Side chain swaps in a minibinder against a bacterial rhodanese domain protein

This site on a bacterial rhodanese domain-containing protein mixes exposed aromatic rings with a polar loop and charges of both signs. A binder has to cover the greasy parts without burying polar groups that have no partner. Every structure and outcome here is computed, and none is measured in a lab.

Target sequence: MSYAGDITPEQAWAMLRDDPTATLVDVRTDAEWRFVGLPDLAGLGREVVCVEWVHSDGSPNLDFAQELTARVPAGPAVFLCRSGNRSIPAAELATAAGIAPSYNVLDGFEGHLDAQSHRGGTGWRALGLPWKQS

Starting binder, 90 residues: HPKIDRAIAIIEEAIAEIKKYRAKIKILMEKFDRDLAAAEKAGDDALIEKVIDDFIEEYGILIDKVEDHFATYERVSFRLAALREEAANN

Folding the sequences together gives this model.
Amino acid sequence: MSYAGDITPEQAWAMLRDDPTATLVDVRTDAEWRFVGLPDLAGLGREVVCVEWVHSDGSPNLDFAQELTARVPAGPAVFLCRSGNRSIPAAELATAAGIAPSYNVLDGFEGHLDAQSHRGGTGWRALGLPWKQS
Amino acid sequence: HPKIDRAIAIIEEAIAEIKKYRAKIKILMEKFDRDLAAAEKAGDDALIEKVIDDFIEEYGILIDKVEDHFATYERVSFRLAALREEAANN
Repeated sequence: MSYAGDITPEQAWAMLRDDPTATLVDVRTDAEWRFVGLPDLAGLGREVVCVEWVHSDGSPNLDFAQELTARVPAGPAVFLCRSGNRSIPAAELATAAGIAPSYNVLDGFEGHLDAQSHRGGTGWRALGLPWKQS
Repeated sequence: HPKIDRAIAIIEEAIAEIKKYRAKIKILMEKFDRDLAAAEKAGDDALIEKVIDDFIEEYGILIDKVEDHFATYERVSFRLAALREEAANN
């Protein structure tokens, strides 16, 4: 694997709580942050670093690695997307750019569809971890 | 070089898929802007919530498709650069 591995949202929370050098990077679009919500790290005295993997209009962020290296300090980085599959490429690219260890958050913010095609049974928000809409 | 040709074809397909889904996102966002503006003008909070919920469901699917194809584009572009360097050095 070209990244440090997958962790659960609970493991990501514990890392952010226990390691002040750890950074949570949300790679979803601005539209998703506005209309779905995003993690709320205020209780830890922290801020989520928001860097779009693709922009809200679907255009690729060709500056993704450059934005990461400018905004993500030294230390572990934890990458969050919608459902935990699409932040793997982001963690891989971050690792290649020298941001290590870089982790992917399983199930992401909103989680996966269940057998009835309903979303919301897994992920950061469903587990009751702090979150907000912006 | 067959490996180079295959990598180029995969990149071209990824670009084409991204363009396809971006066109769908544009249509969806235009519809969302209209529907939200109408619901807000009506002062109908339940309709506002429904318009947002419906948008988020479809938007998330389309954005996931673009993100997947962009990840393919990035990964194969790295591979292509390595293949071209290998070919130049033999």

The binder meets the target with its first two helices. All swaps are in the binder, and each mutant is built on the running best and compared with it.

G60W replaces a second-helix glycine whose backbone hydrogen bonds to target R82. Where this swap is made, predicted affinity slips. The tryptophan reaches target E32, V36, R82 and E110, but binder R22 loses its salt bridge to target D57, suggesting that the bulk shifts the binder.

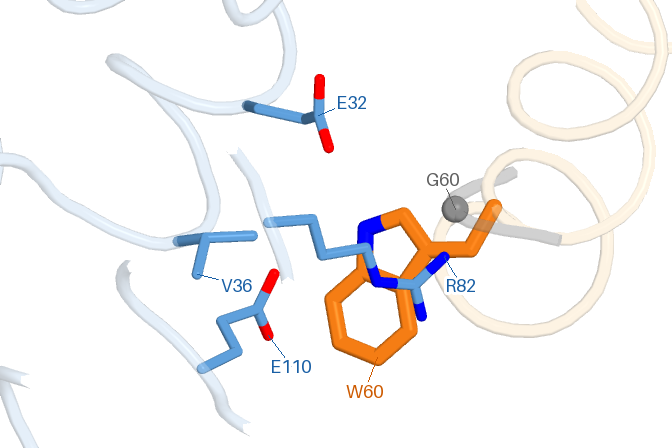
G60W beside target E32, V36, R82 and E110, with the old side chain gray, the new one orange and target residues blue. In every panel, a dashed line is a polar contact in that particular model; the discussion ignores those that don't recur across predictions.

I52K changes a second-helix isoleucine resting on target F35. Against the running best, it is predicted to be equivalent. Lysine still lies on the ring, probably using its hydrocarbon stem. Ties, like losses, are not carried forward.

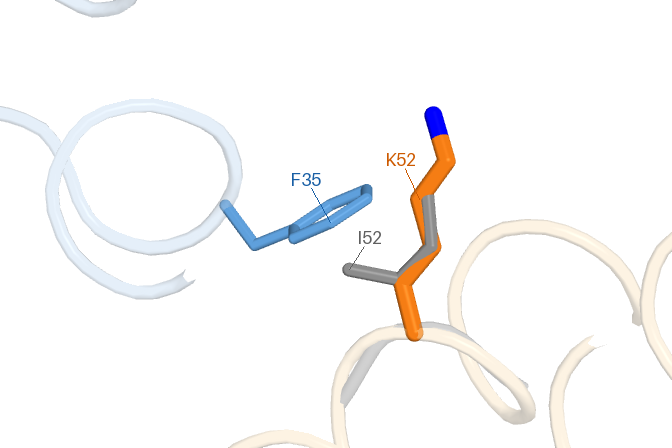
I52K beside target F35.

I61V shortens a second-helix residue that only grazes target R82. Its predicted status is affinity retained. Valine grazes R82 too, so the missing methyl seems to matter little.

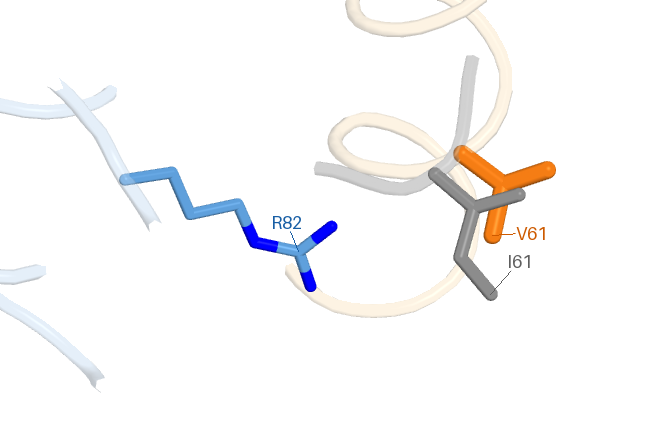
I61V near target R82.

I25Y puts a ring where a first-helix isoleucine leans on target D57. With this swap, predicted affinity falls sharply. The binder cannot be placed reliably, so there are no contacts to explain the drop, though crowding is plausible.

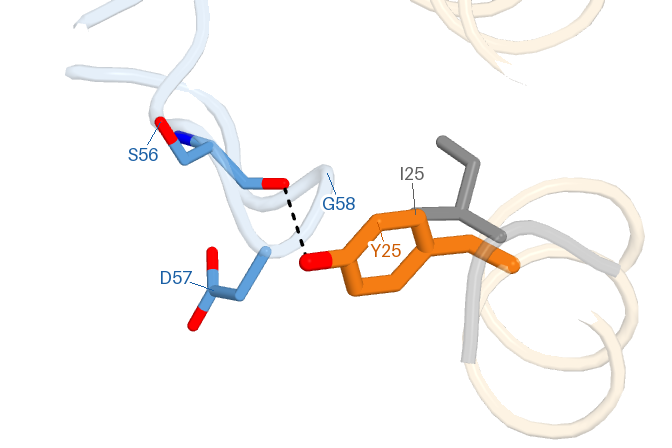
I25Y with target S56, D57 and G58.

I25K gives the same position a positive charge beside target D57. Versus the running best, modelled binding is far weaker, again without a dependable pose. Both replacements are longer and more polar than isoleucine, so a compact nonpolar group may suit this spot despite the nearby acid.

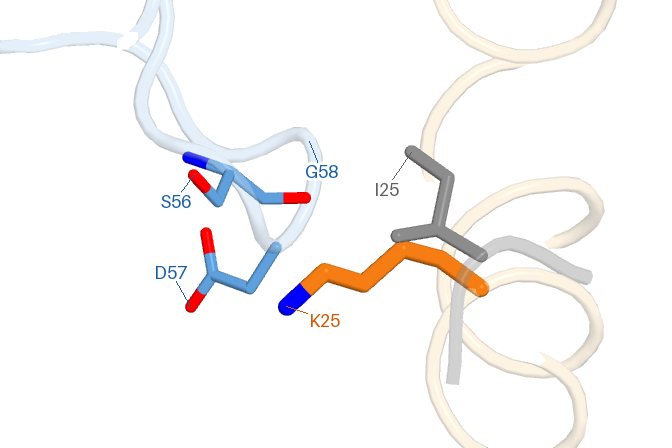
I25K with target S56, D57 and G58.

I56L moves the branch point of a second-helix residue lying against target F35 and V36. Affinity is predicted to hold. Leucine keeps both contacts, so the patch apparently accepts either shape.

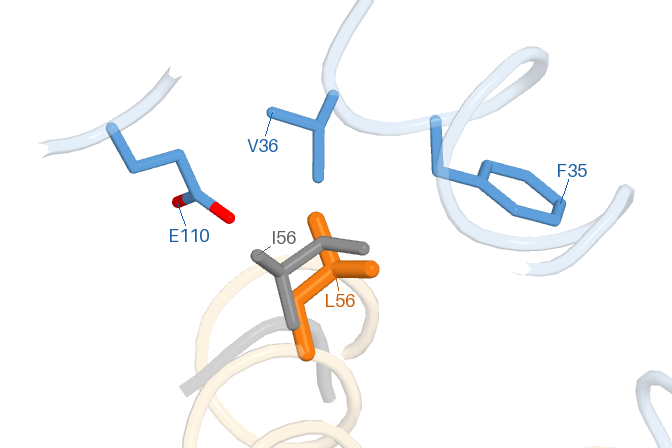
I56L with target F35, V36 and E110.

Y59H and D64W come together on the second helix. The tyrosine hydrogen bonds to target T29 and the S56 backbone and touches A31 and E32, while the aspartate pairs with target R82. Where both swaps are made, predicted affinity climbs, and this becomes the running best. Histidine keeps the S56 bond with a smaller ring, and tryptophan lies against target R86. Either could be responsible for the gain.

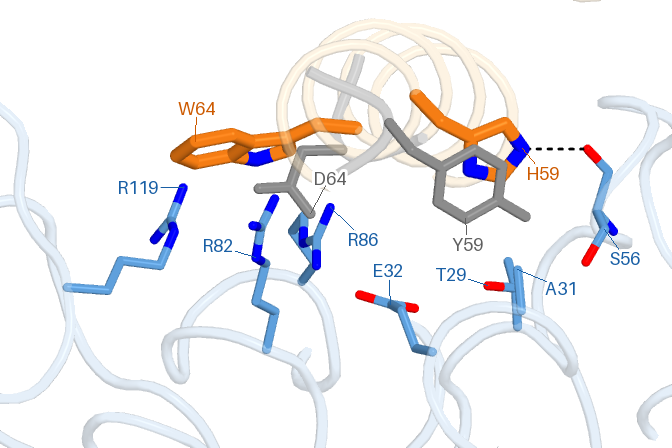
Y59H and D64W with target T29, A31, E32, S56, R82 and R86.

A71K lengthens a second-helix alanine that sits on target P89. Against the running best, it is predicted to be weaker. Lysine still touches P89, but neighboring binder F70 loses target V54 and N61, so the longer chain may unsettle that ring.

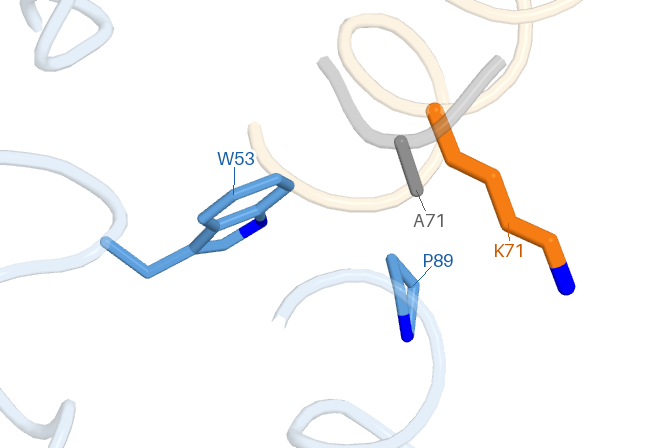
A71K with target W53 and P89.

F70Y adds a hydroxyl to that ring, which nestles among target W53, V54, P60, N61 and L62. Its status is diminished affinity in the prediction. Tyrosine keeps only P60, suggesting that this version of the binder cannot fit the hydroxyl without displacing the ring.

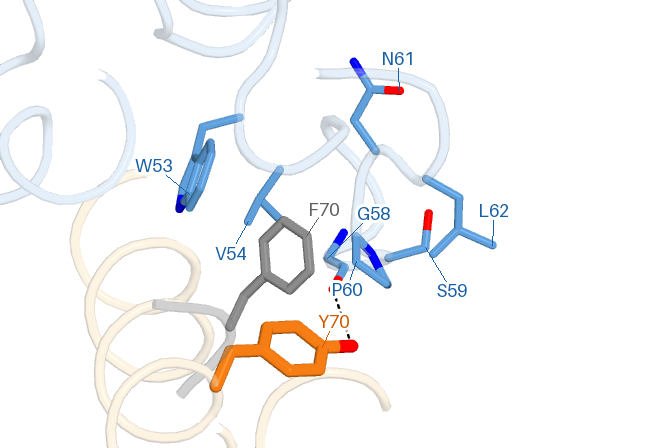
F70Y with target W53, V54, P60, N61 and L62.

V66Y enlarges a second-helix valine touching target V54. With this swap, computed affinity plunges. No trustworthy pose emerges, and a lack of room against the target loop is only a guess.

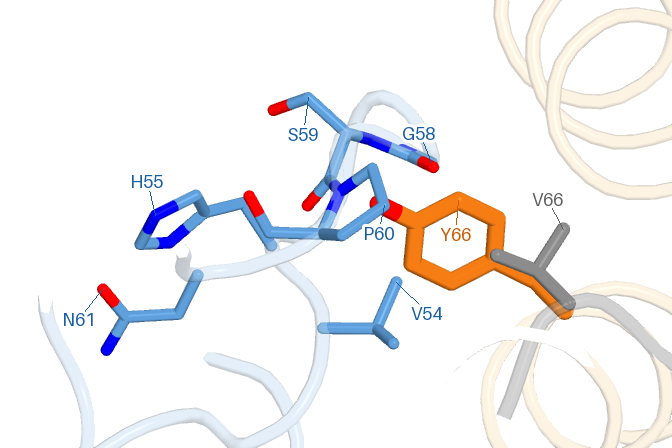
V66Y laid onto the earlier design's pose, with target V54, H55, G58 and P60.

E67S trims a second-helix glutamate that lies on target W53 and V54 and forms a salt bridge with R86. Versus the running best, predicted binding is far stronger, and the swap is kept. Serine hydrogen bonds to W53 and still touches R86, while binder R22 regains its bridge to target D57. A small neutral group probably spares the cost of stripping water from a carboxylate, which in the starting design also sits near the like charge of target E32.

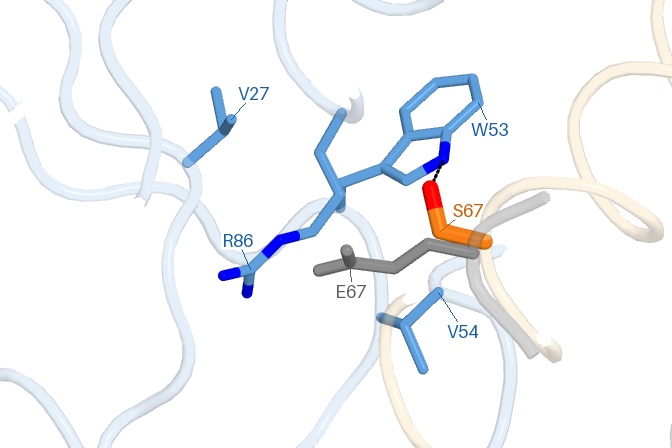
E67S with target V27, W53, V54 and R86.

G60W and I63Y add two rings to the second helix. The glycine now just brushes target R82, and the isoleucine contacts target T29, V54, S56 and R86. Predicted affinity is greatly diminished. Tryptophan meets R82 and R86, and tyrosine touches T29 and bonds to the V54 backbone, but binder R22, I56 and H59 each lose a contact. The bulk may lever the binder out of place. G60W alone loses on the starting design, but its share here is unknown.

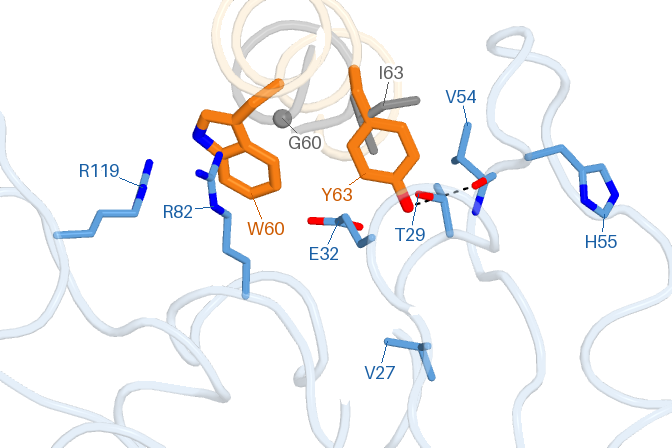
I63Y and G60W with target T29, E32, V54, H55 and R82.

F70Y returns, now alongside binder S67, with the phenylalanine again among target W53, V54, P60, N61 and L62. Where it is made this time, predicted affinity is preserved. Tyrosine keeps most of the packing and hydrogen bonds to the N61 backbone. The smaller residue at 67 may give it room to settle, although phenylalanine stays in the running best.

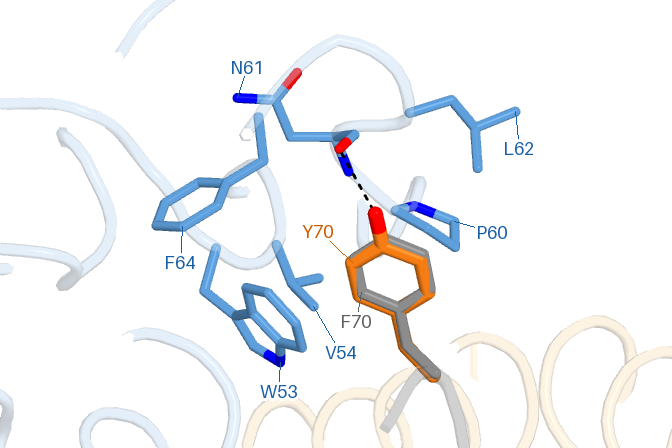
F70Y with target W53, V54, P60, N61, L62 and F64.

M29T shortens a first-helix methionine that reaches target S56. Against the running best, modelled binding is equivalent. Threonine makes no lasting contact, so this one looks dispensable.

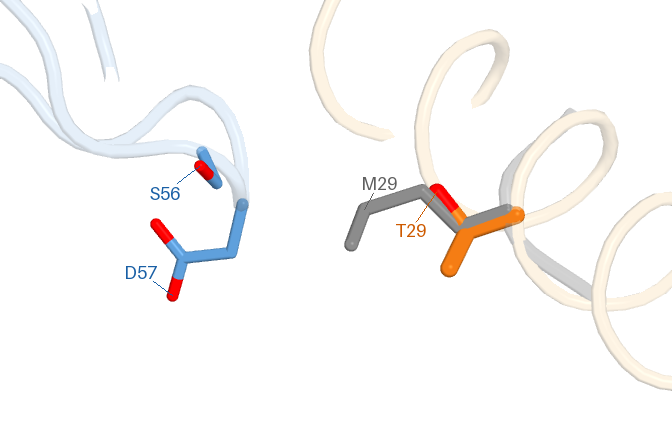
M29T near target S56 and D57.

F70I and F78G remove two second-helix rings, one from the cluster around target W53 and the other from target M1. Affinity is predicted to diminish. Isoleucine holds only target P60, and glycine has no steady partner. Lost packing at 70 is a plausible cause, but glycine can also destabilize a helix, and the effects are not separated.

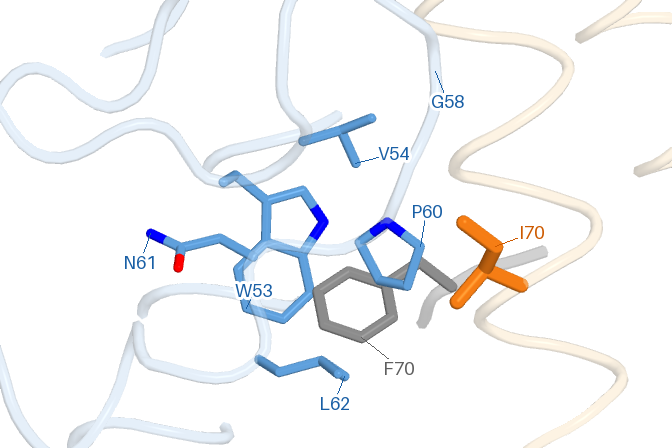
F70I with target W53, V54, P60, N61 and L62.

I61Y enlarges the isoleucine at the edge of target R82. With this swap, expected affinity is unchanged. Tyrosine scarcely reaches R82 either, consistent with a position that faces mostly away from the target.

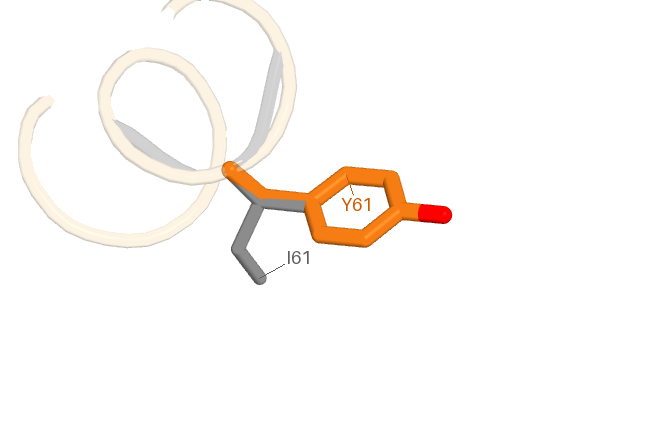
I61Y, with no target residue close enough to draw.

F78M puts a flexible chain in place of the ring on target M1. Versus the running best, it is predicted to bind about equally. Methionine keeps the contact, so an aromatic group seems unnecessary here.

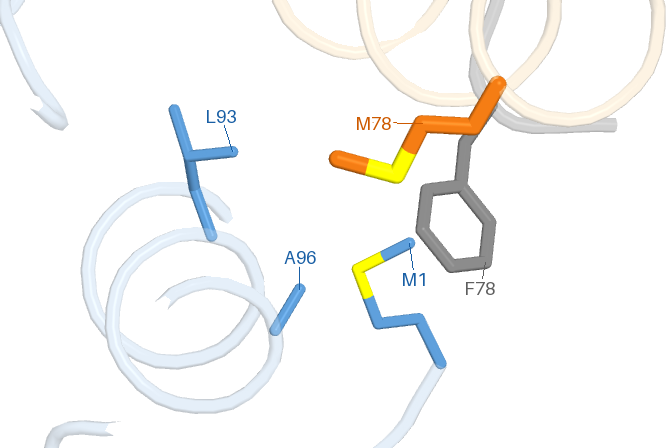
F78M with target M1, L93 and A96.

W64D restores the starting aspartate where tryptophan now rests on target N85. Its predicted status is improved affinity, and it is carried forward. Aspartate keeps N85 and forms a salt bridge with target R86, plausibly taking over the pairing that binder E67 once supplied. This hints that Y59H drives the earlier paired gain, but the intervening swap at 67 leaves that uncertain.

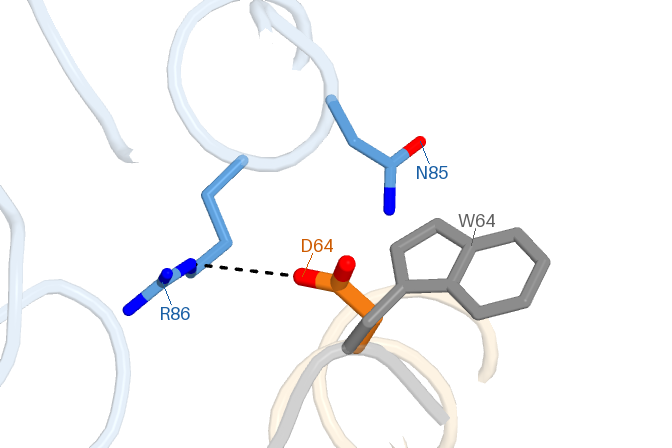
W64D with target N85 and R86.

The best design overall differs from the start by just Y59H and E67S. Its interface is modelled with confidence, and it is predicted to bind far more strongly.

Final binder: HPKIDRAIAIIEEAIAEIKKYRAKIKILMEKFDRDLAAAEKAGDDALIEKVIDDFIEEHGILIDKVSDHFATYERVSFRLAALREEAANN

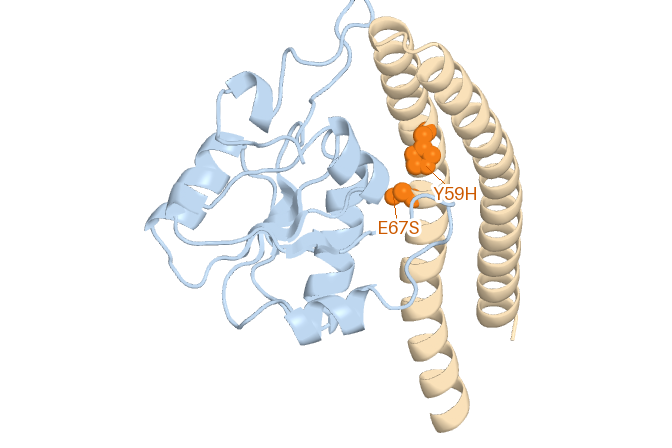
The whole final complex, with the target pale blue, the binder pale orange and side chains that differ from the start as orange spheres.

The predictions favor a close fit along the target loop from W53 to L62. On the binder's second helix, that means a small neutral hydrogen bonding residue at 67, an aromatic ring at 70, compact nonpolar residues at 63 and 66, and alanine at 71. Histidine at 59 bonds to the target S56 backbone, while the first helix meets target D57 with isoleucine at 25 and arginine at 22.

Around that core, isoleucine or leucine at binder 56 covers target F35 and V36. With serine at 67, aspartate is favored at 64 opposite target R86. Binder E57 also pairs with target R82 and R119, and binder R75 with target E92, though neither is varied here. Binder positions 29, 52, 61 and 78 tolerate the single swaps tried. The predictions argue against large or long side chains at 25, 60, 66 and 71, and against a glutamate at 67, even one that makes a salt bridge.